# Fitting a minibinder to a PatB/MalY aminotransferase

The surface this binder covers combines an acidic helix end, rich in hydrogen-bond partners, with a hydrophobic patch bordered by charged side chains. It belongs to a class I and II aminotransferase (PatB, MalY) from environmental samples, and the sequence shown may be just one domain of the protein.

Target: MTISLLKIPIDSTKEIKEIRKTVFHDELNIPESCLFDEYDVTCDQFLIKNDEITVGALRLRKENNAIKLERMAILSKFRKMSYGIKAIDEIKKYCIIENESKIFLDSIYNIRDFYKKCGFGEIGTIFERVGLPHIRMELEL

Starting minibinder, 72 residues: MKLSEDFDKFYKSLNPVQKEILKENFDDFKEYMKKFEEKKGKLPSFNELYILWIIFVIKHKEVYFIADLFKN

Modelled complex:
Amino acid sequence: MTISLLKIPIDSTKEIKEIRKTVFHDELNIPESCLFDEYDVTCDQFLIKNDEITVGALRLRKENNAIKLERMAILSKFRKMSYGIKAIDEIKKYCIIENESKIFLDSIYNIRDFYKKCGFGEIGTIFERVGLPHIRMELEL
Amino acid sequence: MKLSEDFDKFYKSLNPVQKEILKENFDDFKEYMKKFEEKKGKLPSFNELYILWIIFVIKHKEVYFIADLFKN
């Protein structure tokens, strides 16, 4: 059993799109128009793999000498198995190889404790995005 | 618990998969709506139901690794 990140070419992202739709749209009722943006054609996109099995997806975006973690999702049947934590560990390794010293993200405030467990700290103040409170979080490597 | 006209709008806005998820979790989601009503002194509006559902699904189905979904 090995968690890894499989980088997907920008013209081959069908499985990533389906994972985002399943988790964000079907489960959370987030509009499909919010799931995808222009960064999907320029930024690195990954499947999260447990050996041969796809368990999730994520996107990494380079911004201001740091890596922004975006669009992270774990499929329902693979939750409660520490796969999200292990995926974050793989992101840390990726960032070290890329000579980046910082990872950041904008967390829905209600789930910030997951990222705190991964070593992220809160930065700044709570802000609203489409009616949901968010907080920026950062991890120094 | 009494359901509102806004809840009917919310339910109608869901696709078949979302309706099935709500149906499977309805008793638990009703507790979230009840707690909202107790705290706010009113039934949740359509937009408040939308937000309440996201919070409910995140906590109840353990969707703890969503980062930066919304463009603004």

The start of the binder's second helix meets the target's H25 to N29 stretch. Its third helix lies across target E27, L28 and L132, and its C-terminal tail runs past target F24, R71, D106 and R129. All structures and effects described here come from computational assessment of the interface, with no experimental measurement. Each design is made from, and compared with, the best design so far.

## The third helix and its flanks

The first design combines K61->I, at the end of the third helix, with F70->L in the tail. The modelled interface deteriorates sharply. In the starting binder, the backbone of K61 hydrogen-bonds to target R79, while F70 nestles among target I30, R129, V130, L132 and H134. The variant cannot be placed reliably on the target, so there are no new contacts to interpret, and neither swap can be singled out.

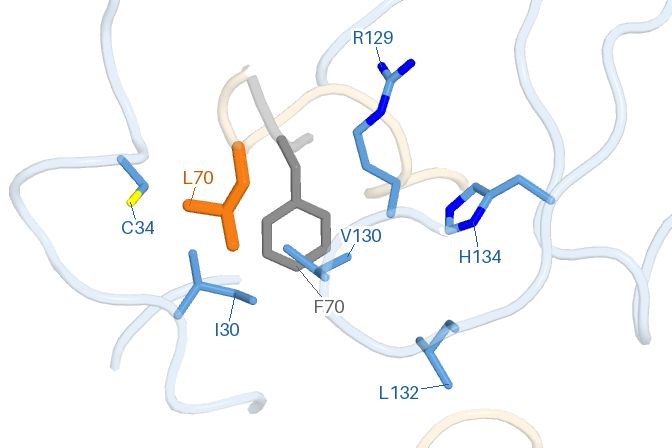
Binder F70->L near target I30, R129, V130 and L132, with the old side chain in gray, the new one in orange and target residues in blue. The close-ups each come from a single predicted structure, whose polar contacts are dashed; the text follows the consensus of the predictions, so the two can differ.

Next comes W53->Y in the third helix, which is expected to help. Tryptophan donates a hydrogen bond to the backbone of target E27. Tyrosine keeps that bond and also rests against target L28 and N29, suggesting that the smaller ring fits this helix end better. Elsewhere, binder Q18 shifts its packing from target D26 to N29, and binder I58 leaves target L28. Y53 is carried forward.

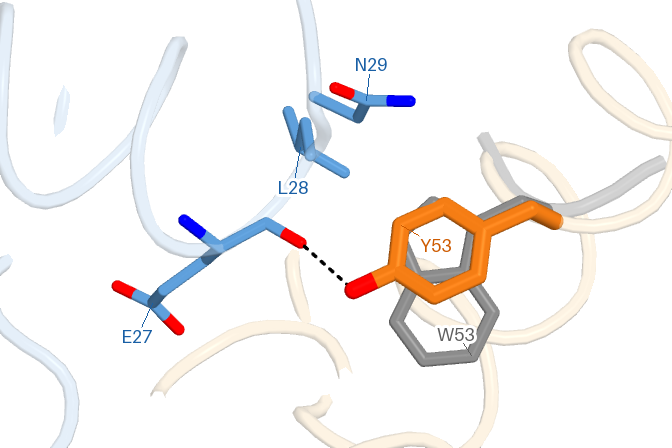
Binder W53->Y beside target E27, L28 and N29.

## Along the target's strands and loops

Pairing N15->V, just before the second helix, with D68->E in the tail gives a design predicted to bind more weakly. Binder N15 only grazes target H25 and D26, and valine finds no lasting partner. Binder D68 forms salt bridges with target K68 and R129, plus a main-chain hydrogen bond with D106. The longer glutamate keeps the R129 bridge and a backbone bond to target R71 but loses K68 and D106. Charge alone may be insufficient here, although the valine could share the blame.

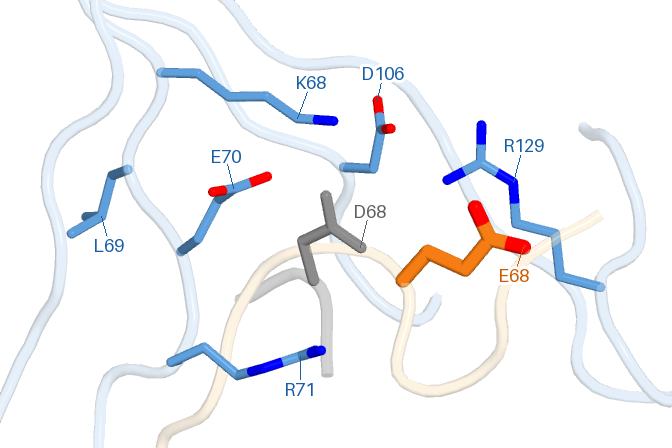
Binder D68->E among target K68, R71, D106 and R129.

With A67->G in the tail, the modelled interface is about as good as before. The main-chain hydrogen bond at this position moves from target R71 to D106, perhaps because glycine is more flexible. Binder Q18 and Y50 gain bonds to the target backbone, while binder E62 loses its salt bridge to target K80. The changes appear to cancel, and alanine stays.

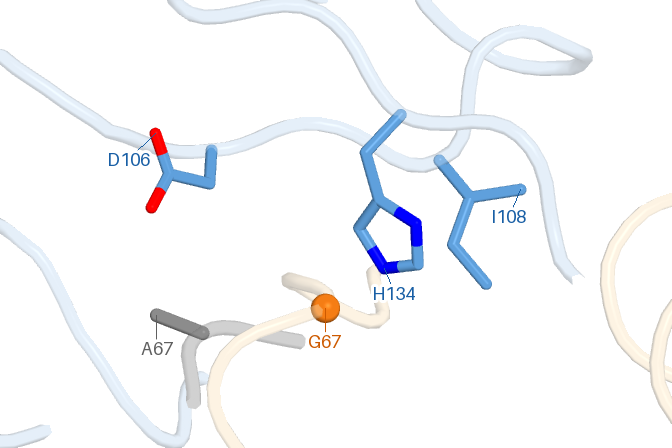
Binder A67->G near target D106, I108 and H134, with the old binder laid onto the new pose.

The swap I51->P, in the third helix, leaves predicted binding essentially unchanged. Proline touches target G131 and L132 just as isoleucine does. It often disrupts helices, but it may be tolerated this early in one, where a backbone NH is less needed. The swap is not kept.

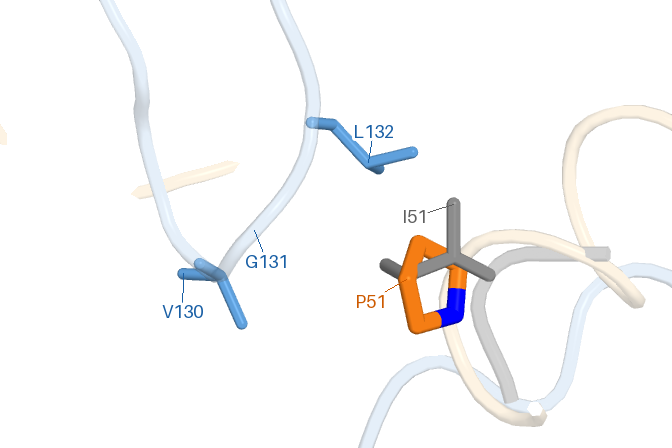
Binder I51->P against target V130, G131 and L132.

## Around the target's acidic helix end

A design with D8->K in the first helix and Q18->S in the second is predicted to bind much more tightly. Position 8 has no persistent contact with the target in either form. Binder Q18 hydrogen-bonds to the backbone of target H25, whereas serine bonds to the backbones of D26 and E27 and adds a main-chain link to D26. Nearby, binder L14 now touches target N29, and binder N15 gains hydrogen bonds to target H25 and N29.

A short hydroxyl side chain plausibly lets this whole segment settle closer, though a contribution from K8 cannot be excluded. Both swaps join Y53 in the best design so far.

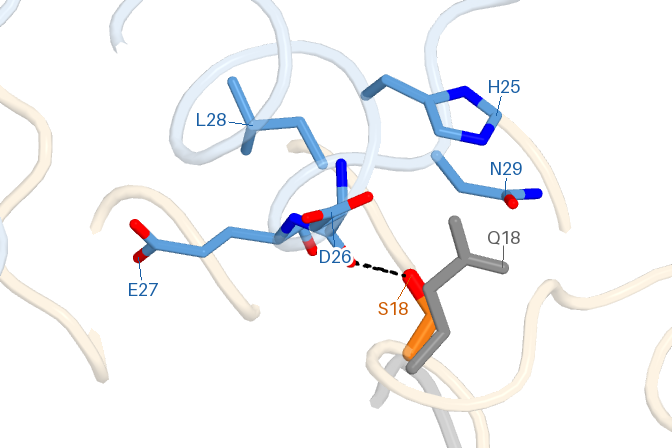
Binder Q18->S alongside target H25, D26, E27, L28 and N29.

In the adjoining loop, N15->S is expected to hurt. Asparagine now bonds to the backbone of target H25 and holds target N29 through both its main chain and its side chain. Serine keeps the main-chain bond and reaches the backbone of target D26, but gives up the side-chain bond to N29. The longer amide probably spans this gap better, and it stays.

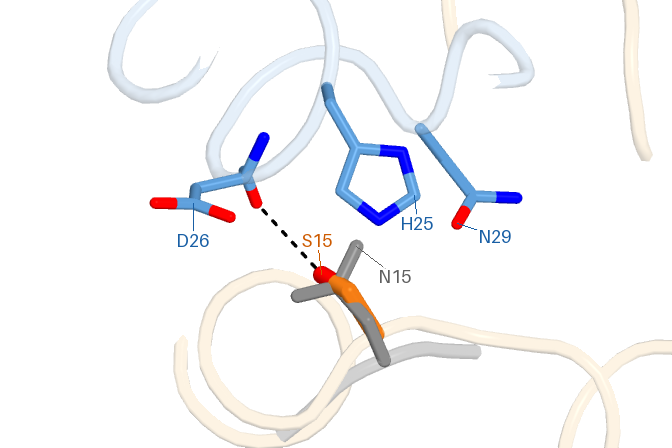
Binder N15->S next to target H25, D26 and N29.

## Aromatic contacts and the charged border

When Y53->Q and D68->Q are made together, the modelled interface deteriorates. Binder Q53 bonds to the backbone of target L28, but the ring's packing and its bond to target E27 are gone. Binder Q68 replaces the salt bridges to target K68 and R129 with ordinary hydrogen bonds. It also removes a negative charge from beside target E70 and D106, yet any relief seems too small to offset the combined losses.

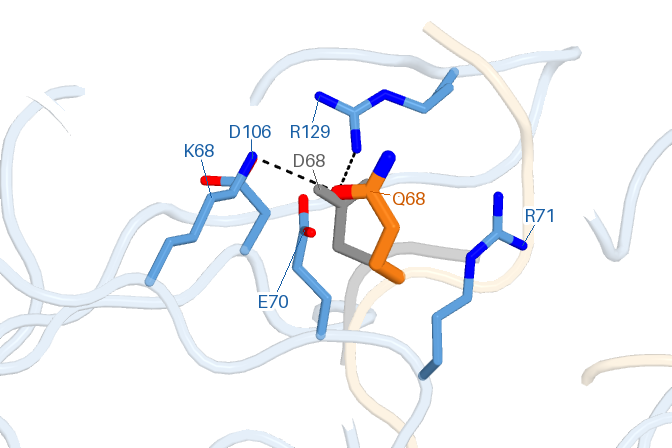
Binder D68->Q among target K68, E70, R71, D106 and R129.

The combination of K61->E and Y64->F is predicted to weaken binding. At the end of the third helix, E61 loses the backbone bond to target R79 and brings a negative charge close to target E27. In the tail, F64 sits more fully against target F114 than tyrosine does. Repulsion is a plausible cause, but the swaps are not separated, and binder K71 also loses its salt bridge to target E38.

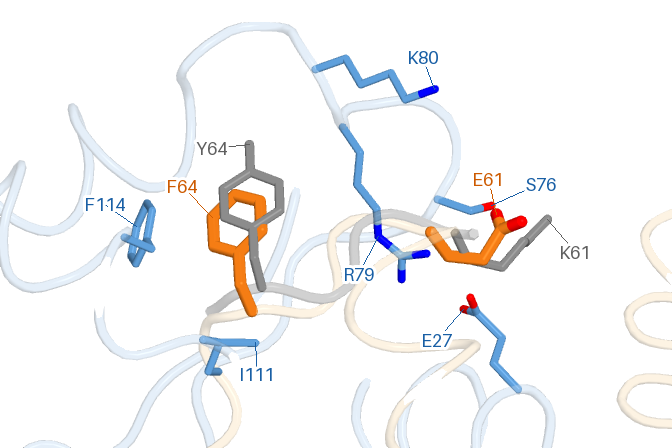
Binder K61->E and Y64->F with target E27, R79, I111 and F114.

Combining K61->R with F70->L makes little difference to the modelled interface. Arginine keeps the backbone bond to target R79 and forms a salt bridge with E27, although it also approaches R79's positive charge. Leucine holds on to target I30 and V130, trading C34 and R129 for L132. Neither swap is kept. Since L70 is tolerated here, it probably does not explain the first design's steep decline by itself.

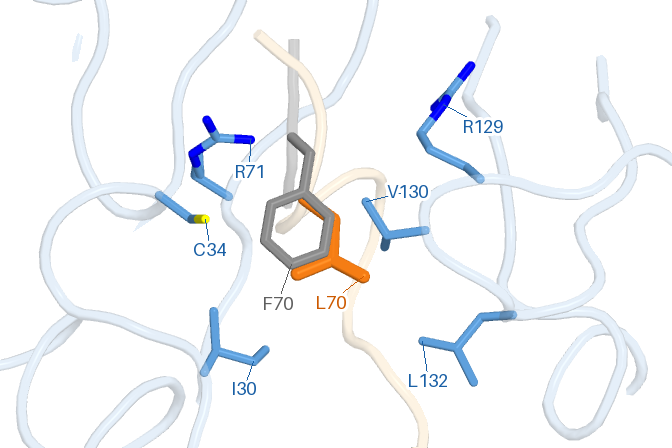
Binder F70->L near target I30, C34, R129, V130 and L132.

## The hydrophobic patch and its edges

Shortening a tail side chain with I66->V is expected to be roughly neutral. Isoleucine lies against target F24, L28 and I108, whereas valine meets target L69, E70 and M72. The tail seems able to exchange one set of neighbours for another at little cost. Isoleucine remains.

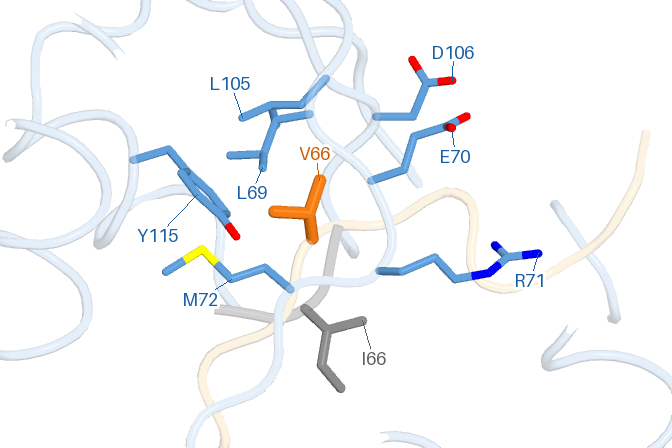
Binder I66->V beside target L69, E70 and M72.

In the third helix, I55->L is predicted to bind about as well as the best design so far. Isoleucine only brushes target N110, while leucine reaches the hydrophobic target L132. That gain may be offset as binder I58 parts from target I108 and binder F70 from target C34. The swap is set aside.

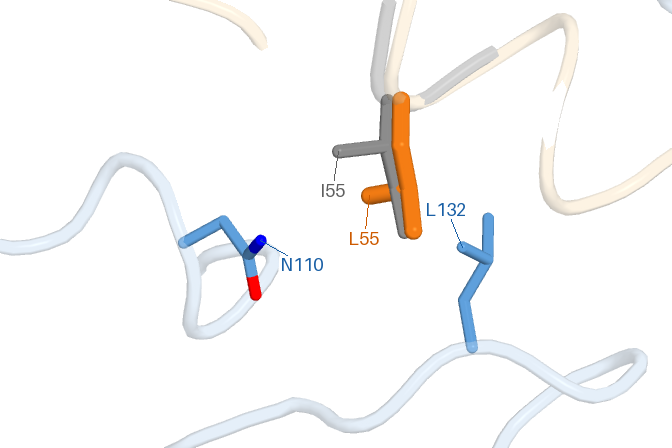
Binder I55->L with target N110 and L132.

The swap I51->P returns, now alongside K8 and S18, and the modelled interface again holds steady. Contact with target G131 and L132 persists. Binder K59 gains a bond to the backbone of target N110, while binder I58 and F65 lose some packing. With no clear advantage for proline, isoleucine stays.

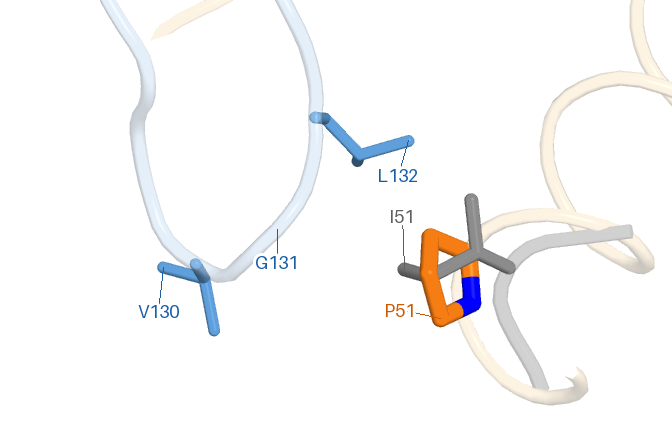
Binder I51->P beside target V130, G131 and L132.

Together, V17->I in the second helix and A67->G in the tail are expected neither to help nor to hurt. Either side chain at position 17 leans on target D26. Glycine gives up alanine's contact with target L69 and its main-chain bond to R71. The contacts do not explain why these losses cost so little, and neither swap is adopted.

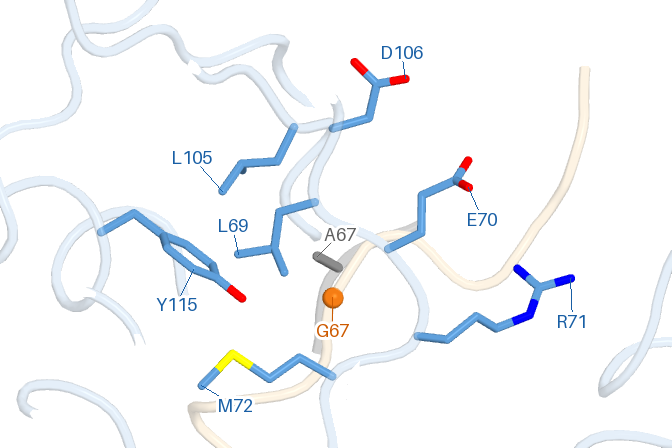
Binder A67->G near target L69, E70, R71 and D106.

Removing a ring from the tail with Y64->V leaves predicted binding about level. Tyrosine just skims target I111 and F114, while valine sits against I74 and F114 and forms a main-chain bond with I74. Its binder neighbour F65 moves from target I74, R79 and F114 to F24 and L28. This looks like hydrophobic contact being redistributed, and tyrosine is retained.

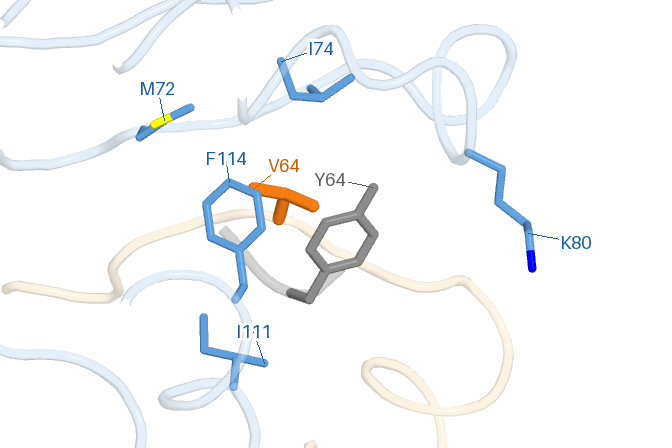
Binder Y64->V among target I74, I111 and F114.

A design carrying S18->H in the second helix and F70->L in the tail is predicted to bind far more weakly. No dependable arrangement of the complex emerges, so the new contacts are unknown. Serine had bonded to the backbones of target D26 and E27, and phenylalanine had covered target I30, C34, R129 and V130. A bulky histidine may not fit serine's place, which makes it the likelier cause given that L70 is tolerated alongside R61. Neither swap is tested alone, however.

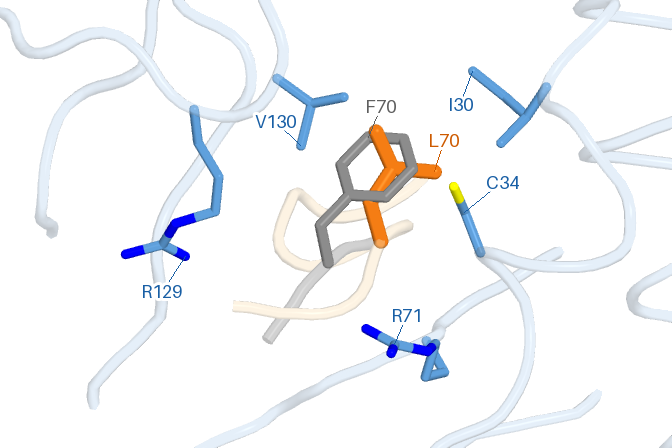
Binder F70->L with target I30, C34, R71, R129 and V130.

## What this target wants from a binder

The best design overall carries D8->K, Q18->S and W53->Y. Its interface is modelled with confidence, and it is predicted to bind much more tightly than the starting design.

Final sequence: MKLSEDFKKFYKSLNPVSKEILKENFDDFKEYMKKFEEKKGKLPSFNELYILYIIFVIKHKEVYFIADLFKN

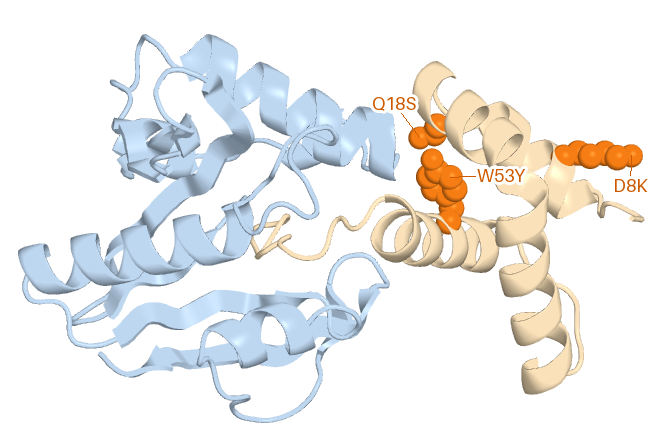
The whole final complex, with the target in pale blue, the binder in pale orange and the side chains from D8->K, Q18->S and W53->Y as orange spheres.

Above all, the predictions favor close hydrogen bonding to the target's H25 to N29 stretch, especially its backbone. On the binder, that means asparagine at 15, a small serine at 18 (introduced together with K8), and tyrosine at 53, which supplies both a hydroxyl and a ring for packing.

In the binder's tail, they favor aspartate at 68, between target K68 and R129. Nonpolar side chains at binder positions 51, 54, 57, 58, 65, 66, 69 and 70 cover the target's hydrophobic surface. The single nonpolar swaps tried at 51, 55, 64 and 66 are tolerated but bring no clear predicted gain.

The predictions argue against shortening binder N15 to serine. With less certainty, because these swaps come in pairs, they also disfavor valine at 15, histidine at 18, glutamine at 53, glutamate or glutamine at 68, and losing the positive charge at 61, near target E27. Phenylalanine remains the safer choice at 70, since leucine appears in both of the steepest predicted declines and is tolerated only in the design with R61.